The starting design was a nanobody directed at the addiction module toxin RelE from the Microgenomates group. Its CDR3 ran alongside a target strand, CDR1 and CDR2 met a neighbouring helix, and framework residues lay against the C-terminal tail. All structures and binding effects described here came from computation, and none was measured.

Target sequence: MDEKWKIELYENARGEKLVEEFFDSLEAKARLKINHAIELLETFGLEGGYPHVKKLIGSDLWEYRILGSDSIRIFYVSMTGKIFLILHGFKKKKQKTPTKEIRIAEGRLEEYIMRKKPKK

Starting nanobody: QVQLQESGGGLVQPGGSLRLSCAASGFTGVITMQSWVRQAPGEGREWVSSINVHTGRIYYDDSVKGRFTIARDNVKNTLYLLMDSLKSDDTAVYYCTTYFQIATTGQLEVVWGQGTQVTVSS

Modelled complex:
């Protein structure tokens, strides 16, 4: 029996819950789809996003596509120890993912790494 | 297995200089970001400096800006921290950390060294 994976939502150094705030801003139907996507990652780990995820070329990031009229995208990384860190979410208005959104998620990952304290 | 080995710590007078080294071995993936973190006696760990290996971007905590320099030798796979104008407040154990992406899984892993002691005392 596989243990569930931990889902961590990015908070900045000031404790602002930026990812949770984005999720809370969405309509109920979109929020339910996100909750379902998170449950799949929790339950099935690296395979839990198939076929809705892809690794972004030239980046550490993975993109989870939440299909529907809102065209929501989530950027995350997988870390050893059965952890998914969700870094950024946005509504995609054009077919191509904007570089701006990738930069936001990458900057959050760098900040997370710089802030993280070692475990013994 | 990935290993980090710090060296270069020691005892120095205020105003002195030290160069810390962190040799990395055993990597099976791509190094993403390396950092120096310090811990003074009885205190929590403080981030000091980082380098993003992909972009070359370098970051410093305000308390060390202008005095410390982070650098990397890509051929030797060695991270350095050049410390100038040392103060008693800089006394701490200095740790090297590395985040890398595992080639087979795409997962990020962090590794920490054992630390090297820096003591600034008059």
């Amino acid at each position: 029996m596989d243990e569930k994976w931990k889902i961590e939502l990015y908070e900045n150094a000031r404790g602002e819950k930026l990812v949770e705030e984005f999720f809370d801003s969405l309509e109920a139907k979109a929020r339910l789809k996100i909750n379902h996507a998170i449950e799949l990652l929790e339950t099935f780990g690296l395979e839990g996003g198939y076929p809705h995820v892809k690794k972004l070329i030239g980046s550490d990031l993975w993109e989870y596509r939440i299909l529907g009229s809102d065209s929501i995208r989530i950027f995350y990384v997988s870390m050893t120890g059965k952890i998914f860190l969700i870094l950024h979410g946005f509504k995609k208005k054009k077919q191509k993912t904007p570089t701006k959104e990738i930069r936001i998620a990458e900057g959050r990952l760098e900040e997370y790494i710089m802030r993280k304290k070692p475990k013994k | 297995q990935v290993q980090l080995q710090e060296s270069g710590g020691g005892l120095v007078q205020p105003g002195g200089s030290l160069r810390l080294s962190c040799a990395a071995s055993g990597f099976t993936g791509v190094i993403t970001m390396q950092s120096w973190v310090r811990q003074a006696p009885g205190e929590g760990r403080e981030w000091v400096s980082s380098i993003n290996v992909h972009t070359g971007r370098i970051y410093y905590d305000d308390s060390v800006k202008g005095r410390f320099t982070i650098a990397r030798d890509n051929v030797k796979n060695t991270l350095y921290l050049l410390m100038d104008s040392l103060k008693s407040d800089d006394t701490a154990v200095y740790y090297c950390t590395t985040y890398f992406q595992i080639a087979t899984t795409g997962q990020l892993e962090v590794v920490w060294g054992q630390g090297t002691q820096v003591t600034v005392s008059s």

Residues are numbered sequentially along each chain, without an antibody numbering scheme. Each design was made from, and compared with, the best one so far, called the parent.

The first design combined Gln107Leu and Glu109Met in CDR3. Gln107 had rested against target Leu46, Ser78, Met79 and Thr80, hydrogen bonding to Ser78 and the Met79 backbone, while Glu109 had touched Thr80. The pair was predicted to be strongly deleterious. No reliable pose emerged, so neither change could be singled out.

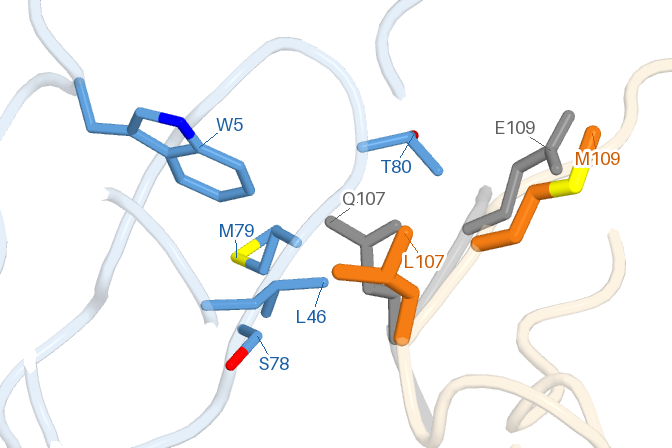
Gln107Leu and Glu109Met near target Leu46 and Ser78 to Thr80, with old side chains in gray, new ones in orange and target residues in blue. These views use one predicted model apiece and draw its polar contacts as dashes; only those that persist from model to model count as bonds in the text.

Thr32Arg replaced a CDR1 threonine that sat against target Asp60. This design was expected to be a far weaker binder and could not be placed with confidence. Although arginine complements aspartate in charge, it may have been too long for this position.

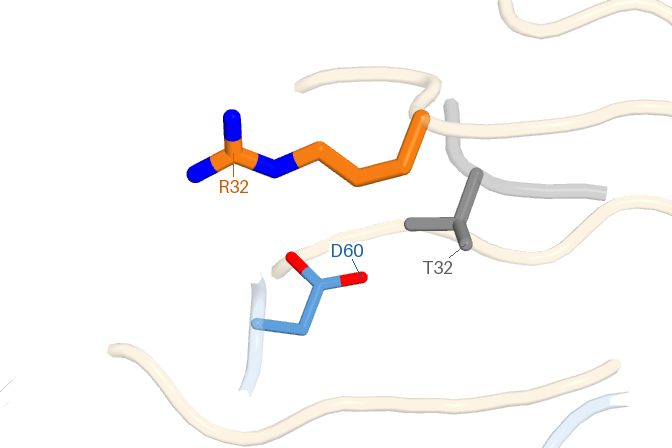
Thr32Arg beside target Asp60.

Ser50Val, Arg57Lys and Glu109Ala were made together. Ser50 had touched target Met114, Glu109 had touched target Thr80, and Arg57 had no stable partner. The combination was predicted to be neutral and was not kept. Val50 still met Met114, Lys57 formed a salt bridge with target Glu110, and Ala109 scarcely reached Thr80. Binder Trp47 and Trp112 gained contacts with the tail, so small gains and losses may have cancelled.

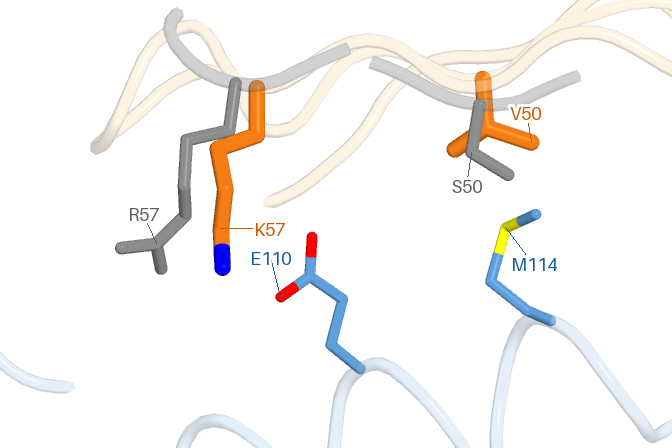
Arg57Lys and Ser50Val with target Glu110 and Met114.

The next design carried Met33Val, Gln101Leu and Gln107Glu. Met33 had lain across Glu110, Ile113 and Met114 of the target helix, Gln101 had grazed target Lys55 and Asp60, and Gln107 had hydrogen bonded to the strand. It was predicted to bind much worse, with no dependable pose. Lost helix packing or a charge beside hydrophobic target Leu46 could have contributed.

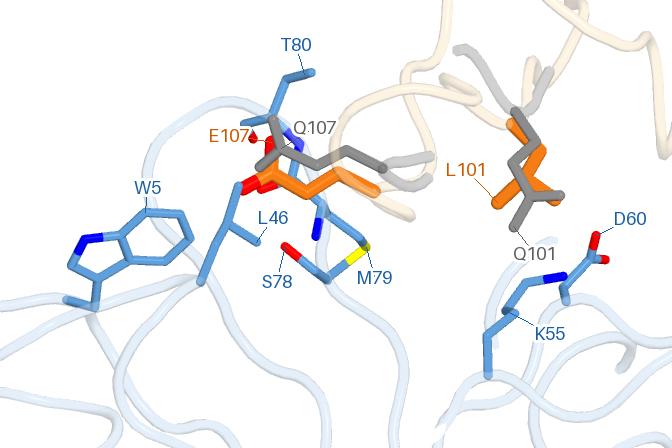
Gln107Glu and Gln101Leu, laid onto the parent's pose, near target Leu46, Lys55, Asp60 and Ser78.

Val30Arg altered a CDR1 residue with no lasting target contact, and Gln107Ile replaced the glutamine bonded to target Ser78 and Met79. The result was expected to be a stronger binder and became the parent. Arg30 formed a salt bridge with target Asp60, touched Ser59 and hydrogen bonded to the Gly58 backbone. Ile107 gave up the hydrogen bonds but stayed against target Leu46, Ser78 and Met79. The gain plausibly came from the new charge pair, from a nonpolar side chain suiting that patch, or from both.

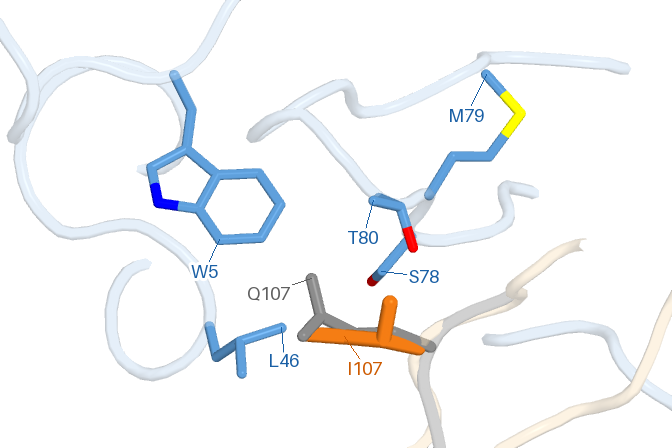
Gln107Ile among target Trp5, Leu46, Ser78, Met79 and Thr80.

In this parent, binder Gln101 hydrogen bonded to target Lys55 and the Asp60 backbone. Gln101His, made alone, was predicted to be highly deleterious. The histidine touched target Asp60 and Val77 but made neither bond, and binder Leu108 lost contact with target Leu109. A rigid ring probably could not reproduce the bonding geometry of the flexible amide.

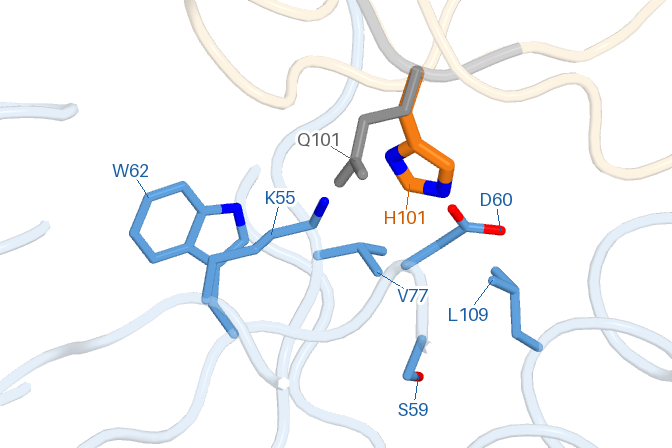
Gln101His with target Lys55, Asp60, Val77 and Leu109.

Phe100Trp enlarged a CDR3 aromatic residue that had no persistent contact with the target. The design was predicted to bind far better, and the change was carried forward. Trp100 also stayed clear of the target, although binder Glu46 gained a salt bridge with target Lys120 and binder Arg30 settled against Asp60. Direct contacts did not explain the gain; the larger ring may have supported the conformation of CDR3.

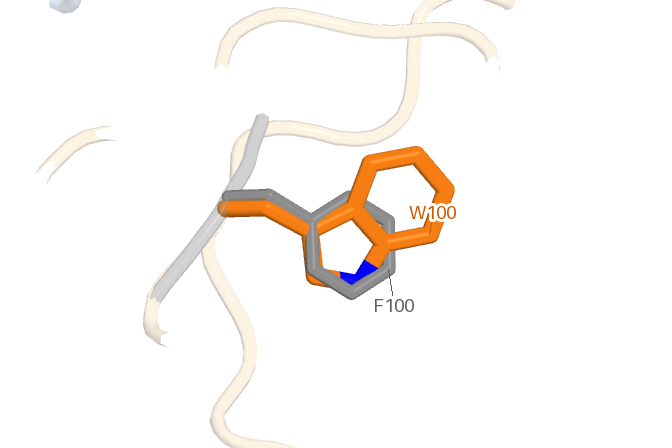
Phe100Trp, with no target residue near enough to be drawn.

Arg30Lys and Gln101Lys changed the arginine that engaged target Gly58 to Asp60 and the glutamine that linked target Lys55 and Asp60. A much weaker binder was expected, and its placement was uncertain. Lysine at 30 offers fewer hydrogen-bond donors than arginine, and lysine at 101 might be repelled by Lys55, but these effects were not separated.

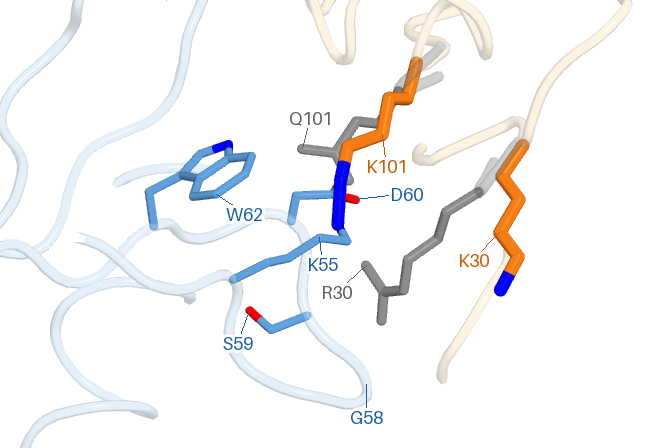
Gln101Lys and Arg30Lys near target Lys55 and Gly58 to Asp60.

Another design joined Tyr99Thr, Gln101Asn and Ile107Tyr. On the target, Tyr99 had touched Ile113, Gln101 had bonded to Lys55 and Asp60, and Ile107 had covered Leu46 and Ser78 to Thr80. Together the changes were predicted to be severely deleterious. Thr99 retained its contact, but Asn101 hardly reached its partners, and Tyr107 exchanged Leu46 and Met79 for target Trp5. Loss of the bonds at 101 was a likely contributor, as with histidine.

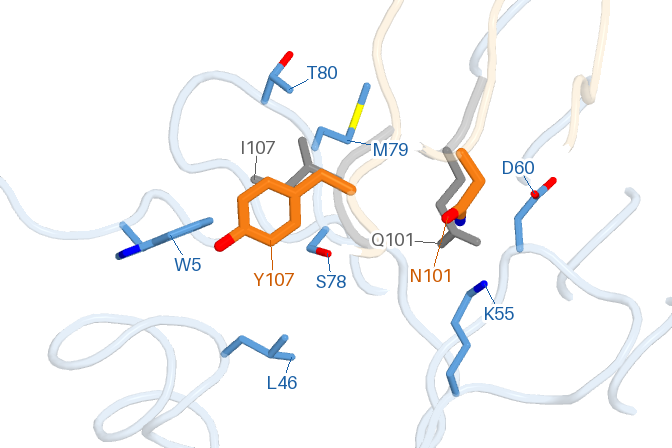
Ile107Tyr and Gln101Asn with target Trp5, Leu46, Lys55, Asp60 and Ser78 to Thr80.

Arg57Ser removed a CDR2 arginine that by now formed a salt bridge with target Glu110, while Ile107Gln restored glutamine at the Leu46 patch of the target. This design was predicted to bind worse. Ser57 found no steady partner, whereas Gln107 regained its hydrogen bonds to target Ser78 and Met79. Those bonds apparently did not make up for losing the salt bridge and the isoleucine together.

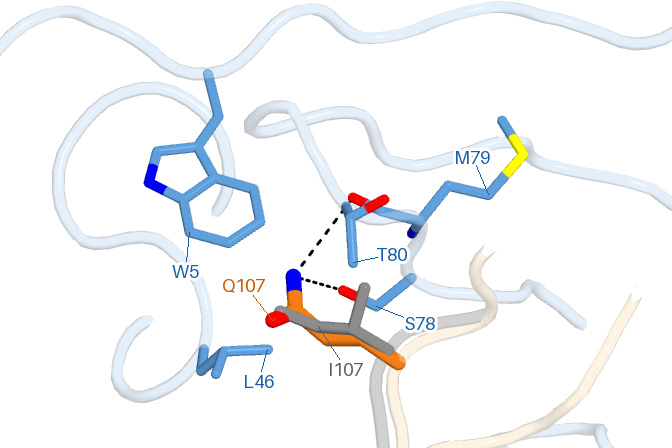
Ile107Gln beside target Leu46, Ser78 and Met79.

Leu108Glu was paired with Glu109Asp. Binder Leu108 had made backbone hydrogen bonds with target Ser78 and Thr80 and touched target Leu109, and binder Glu109 had rested on Thr80. The design was predicted to bind far worse and yielded no trustworthy pose. Burying a carboxylate in place of leucine was a plausible cause, though the aspartate may also have mattered.

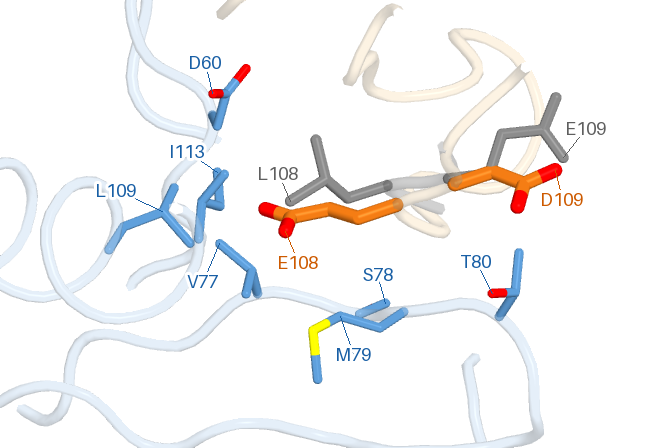
Leu108Glu and Glu109Asp, laid onto the parent's pose, near target Val77 to Thr80 and Leu109.

His54Arg, Tyr99Ile and Val110Glu were introduced together. Of the old residues, only Tyr99 had steadily touched the target, at Ile113. The set was predicted to be beneficial and defined the new parent. Arg54 formed a salt bridge with target Glu106, and Ile99 remained on Ile113. The new binder Glu110 paired with target Lys117, which also gained a hydrogen bond to binder Ser35. Better charge complementarity probably helped.

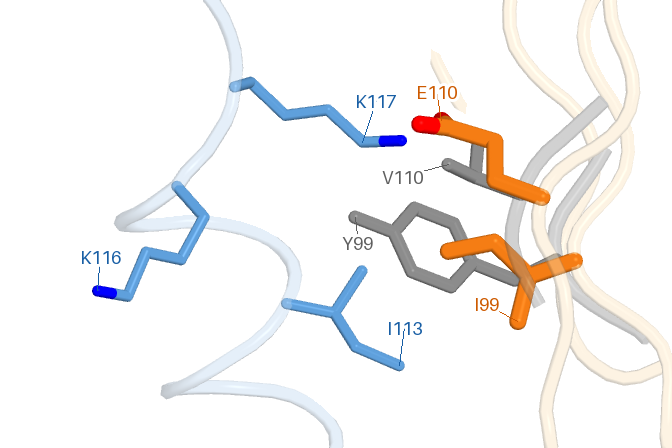
Tyr99Ile and Val110Glu with target Ile113, Lys116 and Lys117.

Asn52Tyr, Tyr59Phe and Leu108His followed. Asn52 and Tyr59 had both hydrogen bonded to target Glu110, and Leu108 had lain against target Asp60, Val77 and Leu109. This design was expected to be a weaker binder. Tyr52 and Phe59 still touched the glutamate but no longer bonded to it. His108 kept the backbone pairing and added hydrogen bonds to Asp60 and Ser78, yet lost Leu109. Either the missing CDR2 bonds or the more polar residue at 108 could account for the decline.

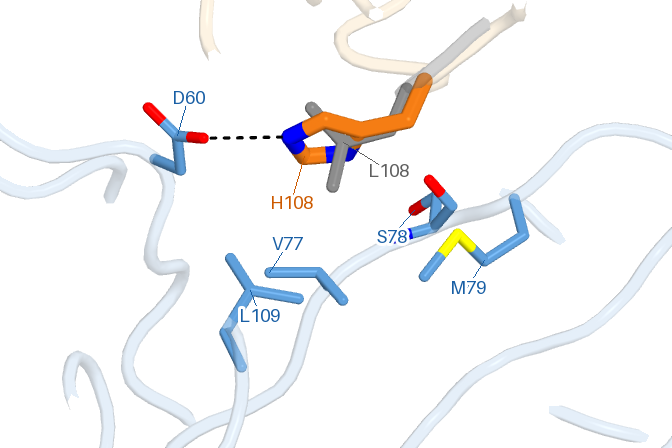
Leu108His among target Asp60, Val77, Ser78, Met79 and Leu109.

Arg54Tyr replaced the arginine paired with target Glu106. The change was predicted to be neutral, and the parent was retained. Tyr54 had no consistent target contact, which suggested that this salt bridge contributed little.

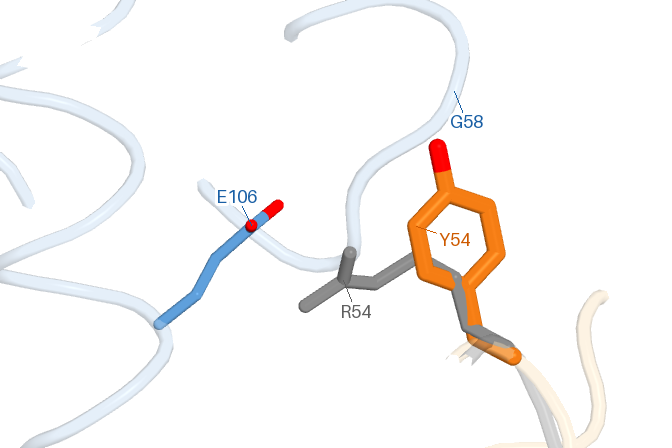
Arg54Tyr near target Gly58 and Glu106.

Glu110Trp exchanged the binder glutamate that paired with target Lys117 for a large aromatic residue. The design was predicted to bind worse. Trp110 lay against target Ile113, but Lys117 lost both the salt bridge and its bond to binder Ser35. The polar interactions seemed to be worth more than the added packing.

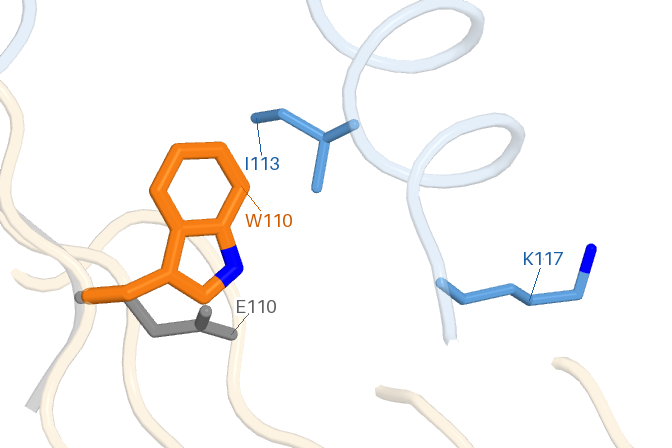
Binder Glu110Trp with target Ile113 and Lys117.

The best design overall carried Val30Arg, His54Arg, Tyr99Ile, Phe100Trp, Gln107Ile and Val110Glu. It was predicted to bind far better than the starting design, with a confidently modelled interface.

Final nanobody: QVQLQESGGGLVQPGGSLRLSCAASGFTGRITMQSWVRQAPGEGREWVSSINVRTGRIYYDDSVKGRFTIARDNVKNTLYLLMDSLKSDDTAVYYCTTIWQIATTGILEEVWGQGTQVTVSS

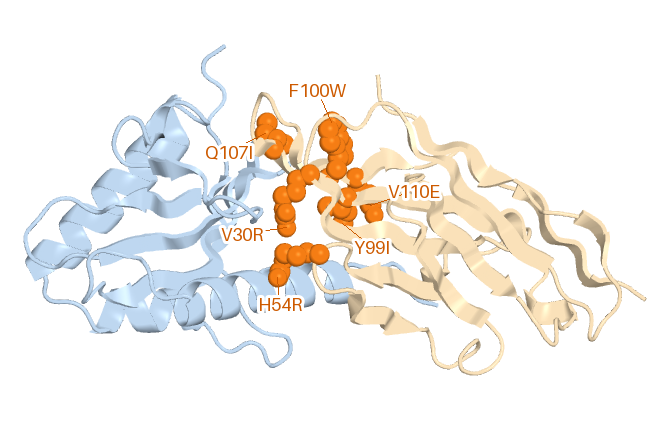
The whole final complex, with the target in pale blue, the binder in pale orange and side chains that differ from the start as orange spheres.

Against this target, the predictions favored a CDR3 that paired its backbone with the Ser78 to Thr80 strand and presented aliphatic side chains at 107 and 108. Single changes gave the clearest preferences in the binder: glutamine at 101 to bond with target Lys55 and Asp60, tryptophan at 100 despite its lack of direct contact, threonine over arginine at 32, and glutamate at 110 facing target Lys117. Combined changes suggested, less firmly, arginine at 30 for target Asp60, methionine at 33 on the helix, and Asn52, Arg57 and Tyr59 as polar partners of target Glu110. Binder position 54 appeared tolerant, as did 99 to isoleucine. The predictions disfavored a long charged side chain at 32, every tested replacement of Gln101, and designs that put acidic residues at 107 or 108.